# Editing an antibody Fv against a bacterial Smr domain-containing protein

Our target is a bacterial Smr domain-containing protein: MNTFDPEEPIQIPIDGVLDLHTFSPKELPALLDDYIEACLQEGIRELRIIHGKGKGILRDRVRSLLSKHTSVESWSEAPLDAGGWGATLVRLRYTGVEGK

Our starting Fv, numbered sequentially along each chain: VH: EVQLLESGGGLVQPGGSLRLSCAASGFTVSSYPMSWVRQAPGKGLEWVSSIKRSPYIIYYADSVKGRFTISRDNSKNTLYLQMNSLRAEDTAVYYCARDEETSGRYPRAMAVWGQGTTVTVSS VL: QAVLTQPASLSASPGASASLTCTLRSGLSVGNFNIYWYQQKPGSPPQYLLRYYSDSDKQQGSGVPSRFSGSKDASANAGILLISGLQSEDEADYYCMIVHKVLGVFGGGTKLTVL

Modelled complex:
Amino acid sequence: MNTFDPEEPIQIPIDGVLDLHTFSPKELPALLDDYIEACLQEGIRELRIIHGKGKGILRDRVRSLLSKHTSVESWSEAPLDAGGWGATLVRLRYTGVEGK
Amino acid sequence: EVQLLESGGGLVQPGGSLRLSCAASGFTVSSYPMSWVRQAPGKGLEWVSSIKRSPYIIYYADSVKGRFTISRDNSKNTLYLQMNSLRAEDTAVYYCARDEETSGRYPRAMAVWGQGTTVTVSS
Amino acid sequence: QAVLTQPASLSASPGASASLTCTLRSGLSVGNFNIYWYQQKPGSPPQYLLRYYSDSDKQQGSGVPSRFSGSKDASANAGILLISGLQSEDEADYYCMIVHKVLGVFGGGTKLTVL
């Protein structure tokens, strides 16, 4: 049939900005947990989660997950130049790493 | 019973390709972070690649970046390592490993290991 | 400079204790890292021993005897694996590992000989 087709999986950079527009809602819990863990390992304490403006369903799902996450200190609506109500800013807790 | 079984190793010429498989039993591969670790003959351990529970979070060692691709097939409960542009220094036993289960909040150890599959890159 | 440095070999007598070190390079502080330890016997895959971050944040691997323990020596910038009551079966290679900038990094390993 077809010969070898080595397709590389899609990867997300760990830079503190997570754009959720292309992901299904069922992927969100694992994605958010793994992304937060990666950010902490990079020493990134401030995140911007882009969920979009729509009817607010994805936003509310994201904020519900963030409110339950033990590594999340706080979250807030982004200012207009950072996405407004289409994005959520997140501050992560210091979690057991000296001087970090 | 949790088990990992690697296969797909062999003898290949420089510049060639191989695909390693890691068949998992006793757990679902998409529920755990998983890694490939290699060991050249007479040498120490070298971490190669990891894939997290989210398939969009993947890391590679600098020595293999651009040549190797980690992936998994949930329908076959199998982790893969596609190795392209192989070099003599890629000669090693390749282990797959699964992290301990967590909610993703704490550092995790590679607690479950396969027996390894041998890759030899030689003219 | 290597990220993690381990002595190549160490010998100790049965019943004694062995203290295996894993030194982080200048610019990294051992206090900021989980230190993972693995044992490997000839012809076998590695086995997870334990993780140490602090006395209140550590984990023993499943089935690993309590005579294996982890600690840190901040003045030496090193993680420590202590094996007390050495037995002949403890003769093996021992690797430390950290996660640095999301990447796994192993030390070069220490061959422990029990004489």
């Amino acid at each position: 049939m077809n010969t070898f087709d080595p397709e590389e999986p899609i990867q997300i950079p760990i830079d503190g900005v997570l754009d959720l527009h292309t992901f299904s809602p069922k992927e969100l819990p694992a994605l958010l947990d793994d992304y937060i863990e990666a950010c902490l390992q990079e020493g990134i304490r401030e995140l911007r989660i882009i969920h979009g403006k729509g009817k607010g369903i994805l936003r509310d799902r994201v904020r519900s997950l963030l409110s339950k996450h033990t590594s999340v200190e706080s979250w807030s609506e982004a200012p207009l130049d950072a996405g407004g109500w289409g994005a959520t800013l997140v501050r992560l807790r210091y979690t057991g790493v000296e001087g970090k | 019973e949790v088990q990992l079984l690697e296969s797909g190793g062999g003898l290949v010429q420089p510049g060639g390709s191989l695909r390693l498989s890691c068949a998992a039993s006793g757990f679902t591969v998409s529920s755990y972070p998983m890694s490939w670790v290699r060991q050249a003959p007479g040498k120490g351990l070298e971490w190669v690649s990891s894939i997290k529970r989210s398939p969009y979070i993947i890391y590679y060692a600098d020595s293999v970046k651009g040549r190797f691709t980690i992936s998994r097939d949930n329908s076959k409960n199998t982790l893969y390592l596609q190795m392209n542009s192989l070099r003599a220094e890629d000669t090693a036993v390749y282990y797959c490993a699964r992290d301990e289960e967590t909610s993703g909040r704490y550092p995790r150890a590679m607690a479950v290991w396969g027996q390894g599959t041998t890759v030899t890159v030689s003219s | 400079q290597a990220v993690l440095t381990q002595p190549a070999s160490l010998s100790a007598s049965p019943g004694a204790s062995a203290s295996l070190t894993c030194t982080l390079r200048s610019g990294l502080s051992v206090g900021n890292f989980n230190i993972y330890w693995y044992q490997q016997k000839p012809g076998s895959p590695p086995q997870y021993l334990l993780r140490y971050y602090s006395d209140s944040d550590k984990q023993q691997g499943s089935g690993v005897p309590s005579r294996f323990s982890g600690s840190k020596d901040a003045s030496a910038n090193a993680g420590i694996l202590l094996i007390s009551g050495l037995q002949s079966e403890d003769e093996a290679d021992y690797y430390c590992m950290i996660v640095h900038k999301v990447l796994g990094v192993f030390g070069g390993g220490t061959k422990l000989t029990v004489l």

All structures and binding outcomes here are computed, not measured.

## Heavy Ser54→Val + Tyr59→Val

We begin in CDR-H2. Heavy Ser54 rests against target Leu31 and Asp34, with a backbone hydrogen bond to the latter, while heavy Tyr59 grazes target Ile14 and Ala38.

Our model estimates that this pair diminishes binding, so the start remains our reference, the best design so far. Valine adds contact with target Ala30, but the binder shifts, losing packing against target Ile10 and Gln11. Either edit could be responsible.

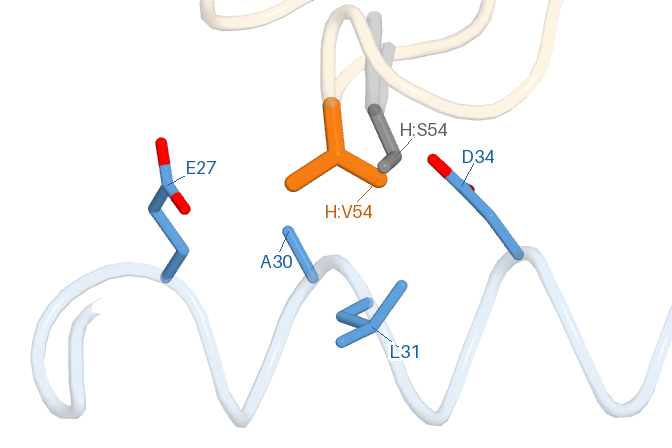
Here is heavy Ser54→Val, old side chain gray and new orange, with target Ala30, Leu31 and Asp34 in blue. Throughout, dashed lines are the polar contacts of just the one model drawn; the text goes by what most predictions agree on, which may be fewer bonds.

## Heavy Tyr56→Gln

In the same loop, heavy Tyr56 lies against target Ile10, Ile12 and Phe23. It also hydrogen-bonds to target Glu27 and, backbone to backbone, to Ile12.

Applied to this binder, glutamine is predicted to be detrimental to binding. No reliable placement emerges for the variant. Presumably a flexible amide cannot replace an aromatic ring on this hydrophobic patch.

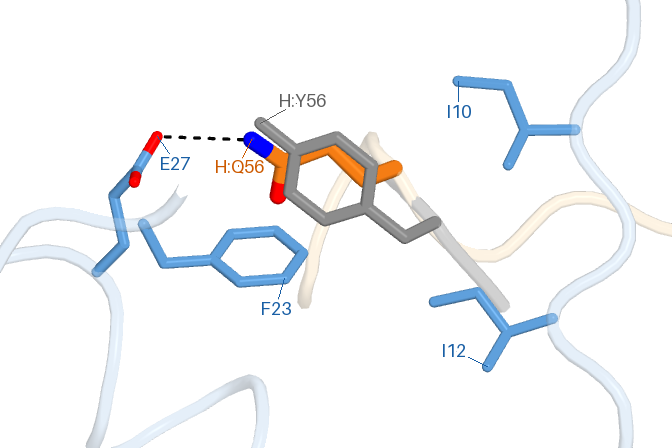
Heavy Tyr56→Gln appears with target Ile10, Ile12, Phe23 and Glu27.

## Light Tyr53→Asp

Over in CDR-L2, light Tyr53 touches Gly96 in the target's C-terminal tail.

This variant's affinity probably rises above the reference in the model, and we carry it forward. Aspartate forms a salt bridge with target Lys100, and light His100 gains a hydrogen bond to target Glu98, although heavy Arg108 loses its bridge to target Glu37. The benefit may come from how the tail settles once tyrosine is gone, rather than from any single bond.

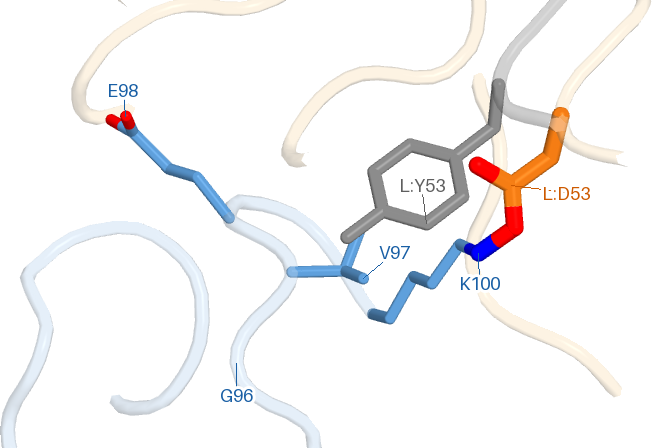
Light Tyr53→Asp appears with target Gly96, Glu98 and Lys100.

## Light His100→Arg + Val102→His

In CDR-L3, light His100 holds that bond to target Glu98, and light Val102 leans on target Ala38, Gln41 and Glu42.

Under these edits, the interface is expected to become neither stronger nor weaker, so the reference stays. Arginine makes a salt bridge to target Glu98, and histidine hydrogen-bonds to target Gln41 and Glu42. Perhaps these bonds only repay the cost of shedding water.

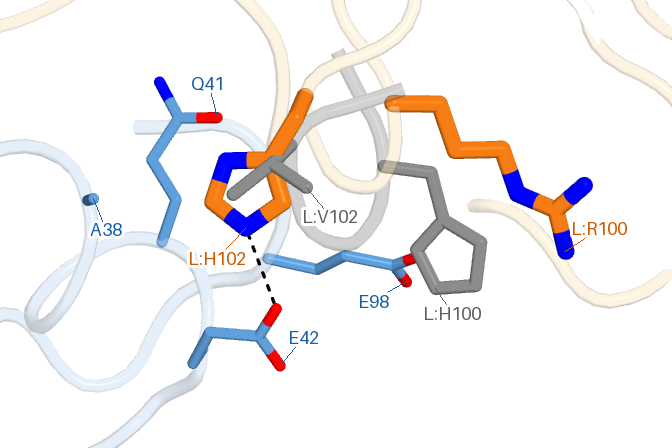
Light His100→Arg + Val102→His appears with target Ala38, Gln41, Glu42 and Glu98.

## Light Val99→Tyr

Nearby, light Val99 only brushes target Gln41 and Glu98.

Our model estimates that tyrosine leaves binding essentially unchanged. Even the larger ring merely skims target Glu98, which suggests a peripheral position.

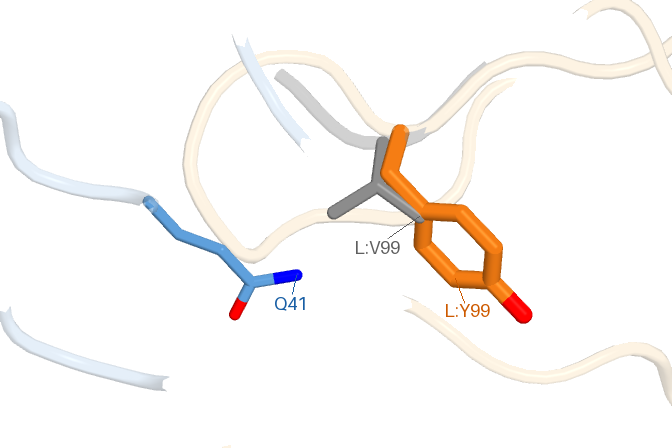
Light Val99→Tyr appears with target Gln41.

## Heavy Pro55→Phe + Tyr56→Met

Back in CDR-H2, heavy Pro55 grazes target Pro9 and Ile10, while heavy Tyr56 covers the hydrophobic patch.

This pair is predicted to be highly detrimental to binding. Methionine keeps the backbone bond and contact with target Ile12 and Phe23, but loses Ile10 and Glu27, which phenylalanine hardly reaches. Losing tyrosine's fit and proline's stiffness may both hurt.

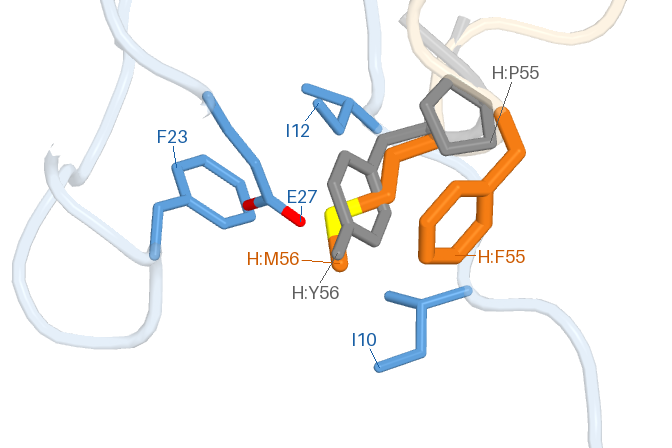
Heavy Pro55→Phe + Tyr56→Met appears with target Ile10, Ile12, Phe23 and Glu27.

## Heavy Tyr106→Arg

Now consider CDR-H3, where heavy Tyr106 rests on target Glu37.

The arginine variant's predicted affinity probably stays level with the reference. You might expect a salt bridge, but arginine makes only glancing contact with that glutamate. Opposite charges do not guarantee a pairing.

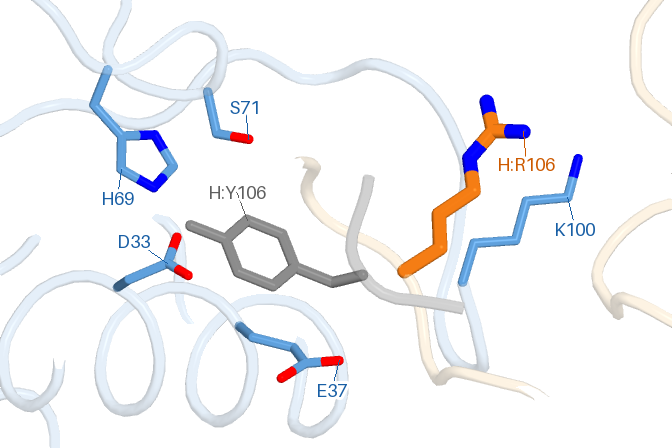
Heavy Tyr106→Arg appears with target Asp33, Glu37 and His69.

## Heavy Tyr106→His

This trial gives the same position, against target Glu37, a smaller ring.

With histidine, the modelled interface becomes neither stronger nor weaker. The residue has no lasting target contact, so the tyrosine's packing probably contributes little.

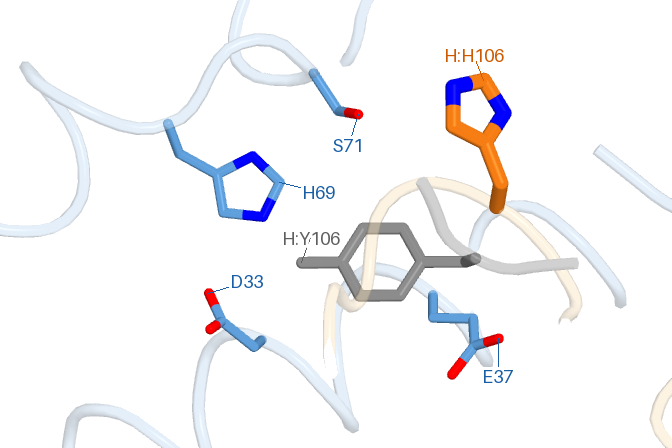
Heavy Tyr106→His appears with target Asp33, Glu37 and His69.

## Heavy Ser54→Ala + light Val102→Tyr

Heavy Ser54 meets the target helix at Leu31 and Asp34, and light Val102 meets it at Ala38, Gln41 and Glu42.

Our model estimates that the combination sharply diminishes binding, and it finds no convincing arrangement for the complex. The cause could be the missing serine hydroxyl, the added bulk on the light chain, or both.

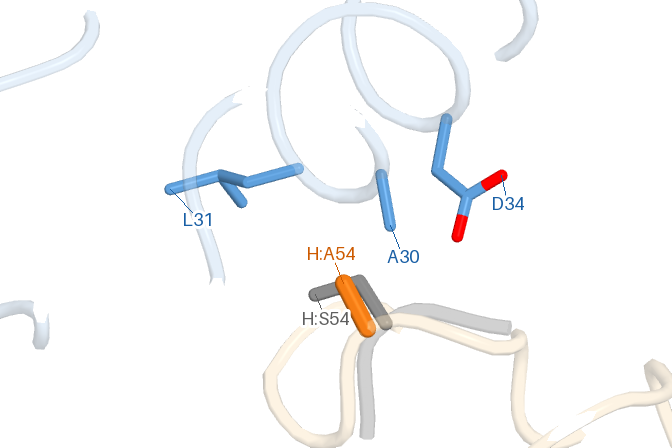
Heavy Ser54→Ala appears with target Ala30, Leu31 and Asp34.

## Heavy Ser54→Tyr + Tyr106→Arg

Here heavy Ser54, against target Leu31 and Asp34, changes together with heavy Tyr106, against target Glu37.

Applied to the reference, these edits are predicted to be very damaging to binding. No dependable pose remains. Because the arginine was neutral alone, suspicion falls on heavy Tyr54, whose ring probably cannot reproduce serine's close, polar fit.

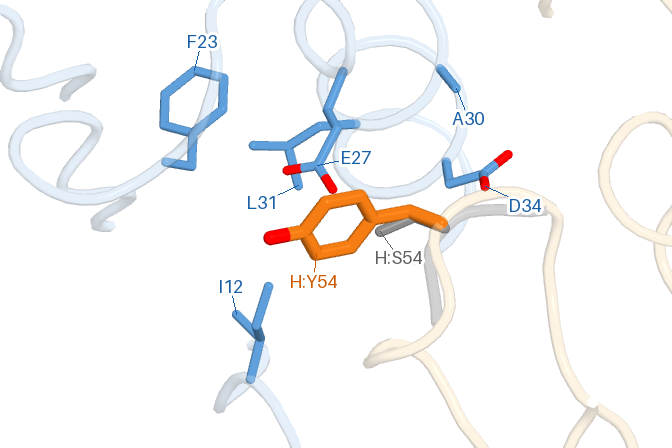
Heavy Ser54→Tyr appears with target Glu27, Ala30, Leu31 and Asp34.

## Heavy Tyr56→Asp + light Asn32→Leu

Heavy Tyr56 spans the hydrophobic patch and target Glu27, while light Asn32, in CDR-L1, touches target Val97.

This variant's computed affinity probably sinks far below the reference. The binder moves: aspartate scarcely engages the target, leucine lands on target Gln41, and heavy Arg53 loses its bonds to target Asp33 and Asp34. A carboxylate should suit neither a greasy patch nor a neighbouring glutamate, though leucine may share the blame.

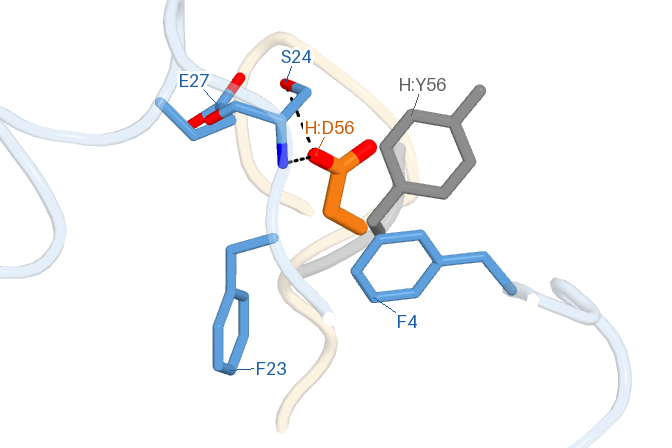
Heavy Tyr56→Asp appears with target Phe4, Phe23, Ser24 and Glu27, the old binder overlaid on the new pose.

## Heavy Lys52→Gly + Gly104→Pro

Heavy Lys52, in CDR-H2, lies along target Asp34 and forms a salt bridge with target Glu37. Heavy Gly104, in CDR-H3, has no regular partner.

Under this pair, the interface is predicted to become stronger, giving us a new reference. Glycine largely gives up lysine's contacts, but proline settles against target Asp33 and Glu37, and heavy Ile58 gains a backbone hydrogen bond to target Gln11. Proline may add surface while stiffening its loop, but we cannot divide the credit.

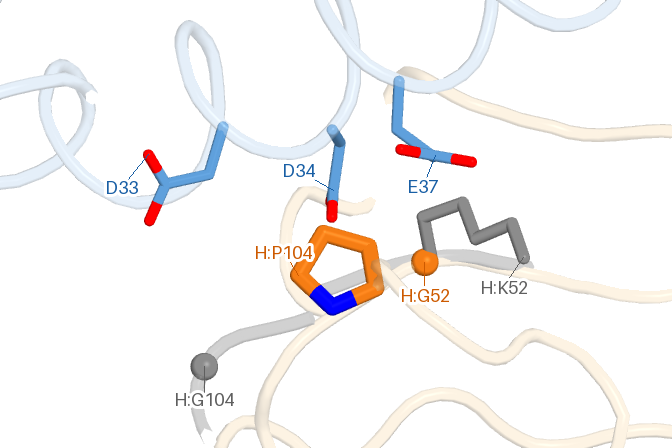
Heavy Lys52→Gly + Gly104→Pro appears with target Asp33, Asp34 and Glu37, the old binder overlaid on the new pose.

## Heavy Gly52→Gln + light Val102→Asn

Heavy Gly52 now just brushes target Asp34, while light Val102 still sits on target Ala38, Gln41 and Glu42.

Our model estimates that these edits boost binding, and both join the reference. Glutamine restores packing against target Asp34. Asparagine hydrogen-bonds to target Gln41, Glu42 and the backbone of Ala38. Light Gly31 and Phe33 also gain contacts with the tail, although light Lys72 comes near the like-charged target Lys100. Amides plausibly suit this polar helix face, but neither edit is tested alone.

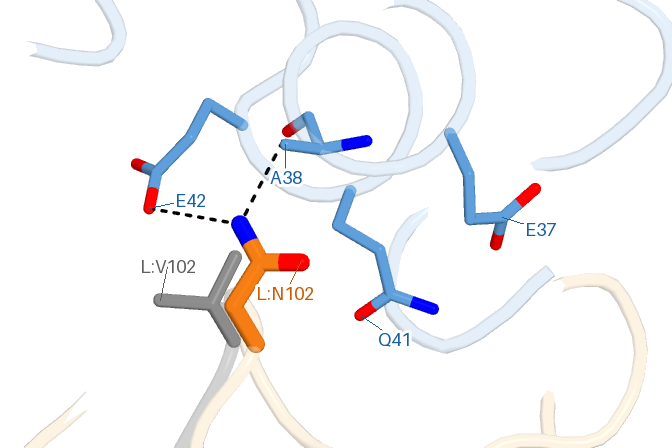
Light Val102→Asn appears with target Ala38, Gln41 and Glu42.

## Heavy Asp99→Ser + light Asp53→Phe

Heavy Asp99, in CDR-H3, makes no consistent target contact, whereas light Asp53 pairs with target Lys100.

Together, the edits are predicted to be neutral for binding, and we keep the reference. Neither new residue holds the target. The salt bridge and several CDR-L1 contacts with the tail disappear, while light Val99 picks up target Gln41. Those tail contacts may be worth little.

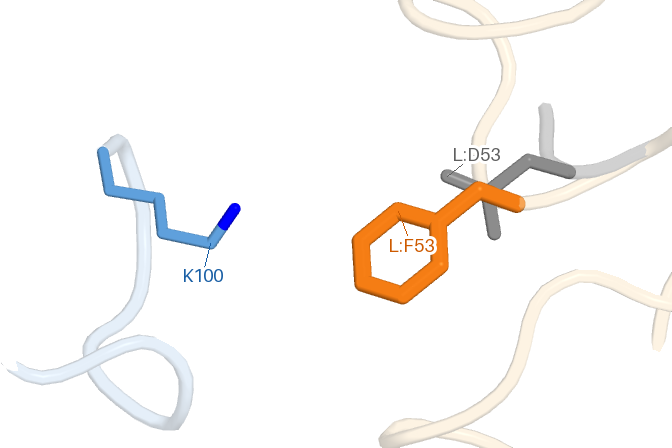
Light Asp53→Phe appears with target Lys100.

## Light Asp53→Lys

This trial reverses the charge of light Asp53, the salt-bridge partner of target Lys100.

The variant's modelled affinity probably stays level with the reference. Lysine only skims the tail, while heavy Arg105 gains a salt bridge to target Asp33 and contact with target His69. Either those gains compensate, or the original bridge matters little.

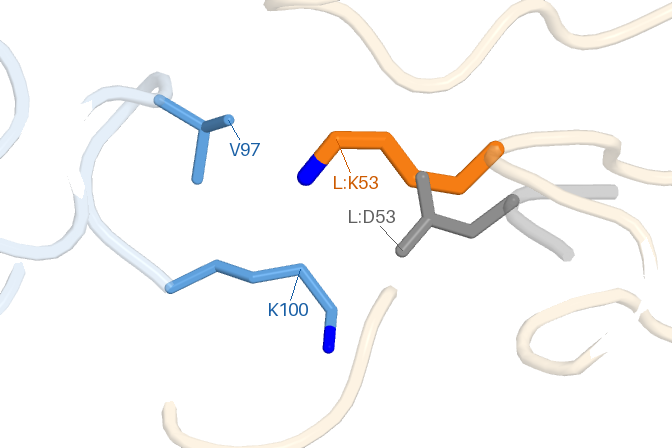
Light Asp53→Lys appears with target Val97 and Lys100.

## Heavy Ser54→Ile + light Val99→Leu

Heavy Ser54 nestles against target Ala30, Leu31 and Asp34, while light Val99 grazes target Gln41 and Gly99.

Under these edits, the interface is expected to become much weaker. The model cannot place the binder with confidence. Since light position 99 tolerated tyrosine earlier, losing the small, polar serine is the likelier cause, though this trial does not isolate it.

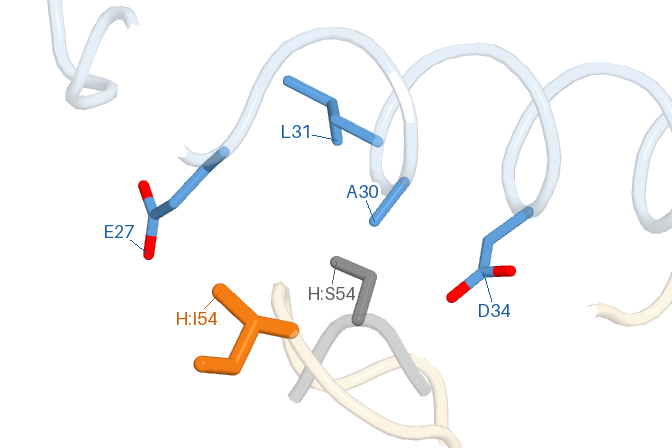
Heavy Ser54→Ile appears with target Glu27, Ala30, Leu31 and Asp34.

## Heavy Lys52→Gln + Gly104→Pro + light Tyr53→Asp + Val102→Asn

These edits define our best design, predicted to bind far better than the start: VH: EVQLLESGGGLVQPGGSLRLSCAASGFTVSSYPMSWVRQAPGKGLEWVSSIQRSPYIIYYADSVKGRFTISRDNSKNTLYLQMNSLRAEDTAVYYCARDEETSPRYPRAMAVWGQGTTVTVSS VL: QAVLTQPASLSASPGASASLTCTLRSGLSVGNFNIYWYQQKPGSPPQYLLRYDSDSDKQQGSGVPSRFSGSKDASANAGILLISGLQSEDEADYYCMIVHKNLGVFGGGTKLTVL

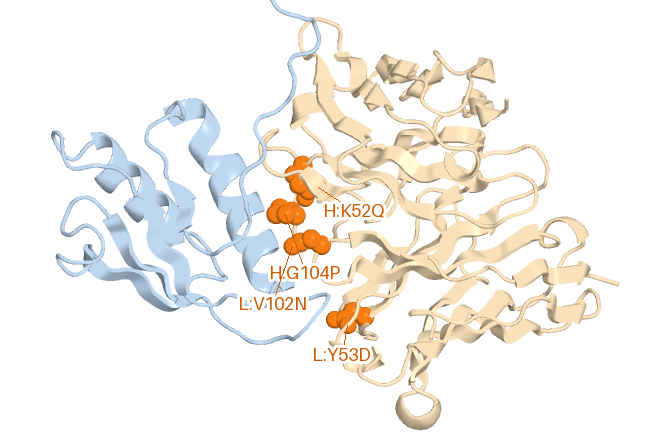
The whole complex shows the target in pale blue, the binder in pale orange and the changed side chains as orange spheres.

So what does this target want? The predictions favor an interface built on CDR-H2. Heavy position 56 calls for tyrosine, which covers target Ile10, Ile12 and Phe23 while bonding to Glu27. Heavy position 54 appears to want a small, polar serine against the helix: every replacement fares worse, though always alongside another edit. Heavy Arg53, Ile57 and Ile58 add contacts whose importance is untested.

Along the helix, the predictions favor proline at heavy 104 and neutral amides at heavy 52 and light 102, each supported only as part of a pair. Aspartate beats tyrosine at light 53, yet its charge seems dispensable, and heavy 106 and light 99 tolerate the single edits tried.

Above all, the predictions advise against hydrophobic or bulky side chains at heavy 54, and against giving up the tyrosine at heavy 56.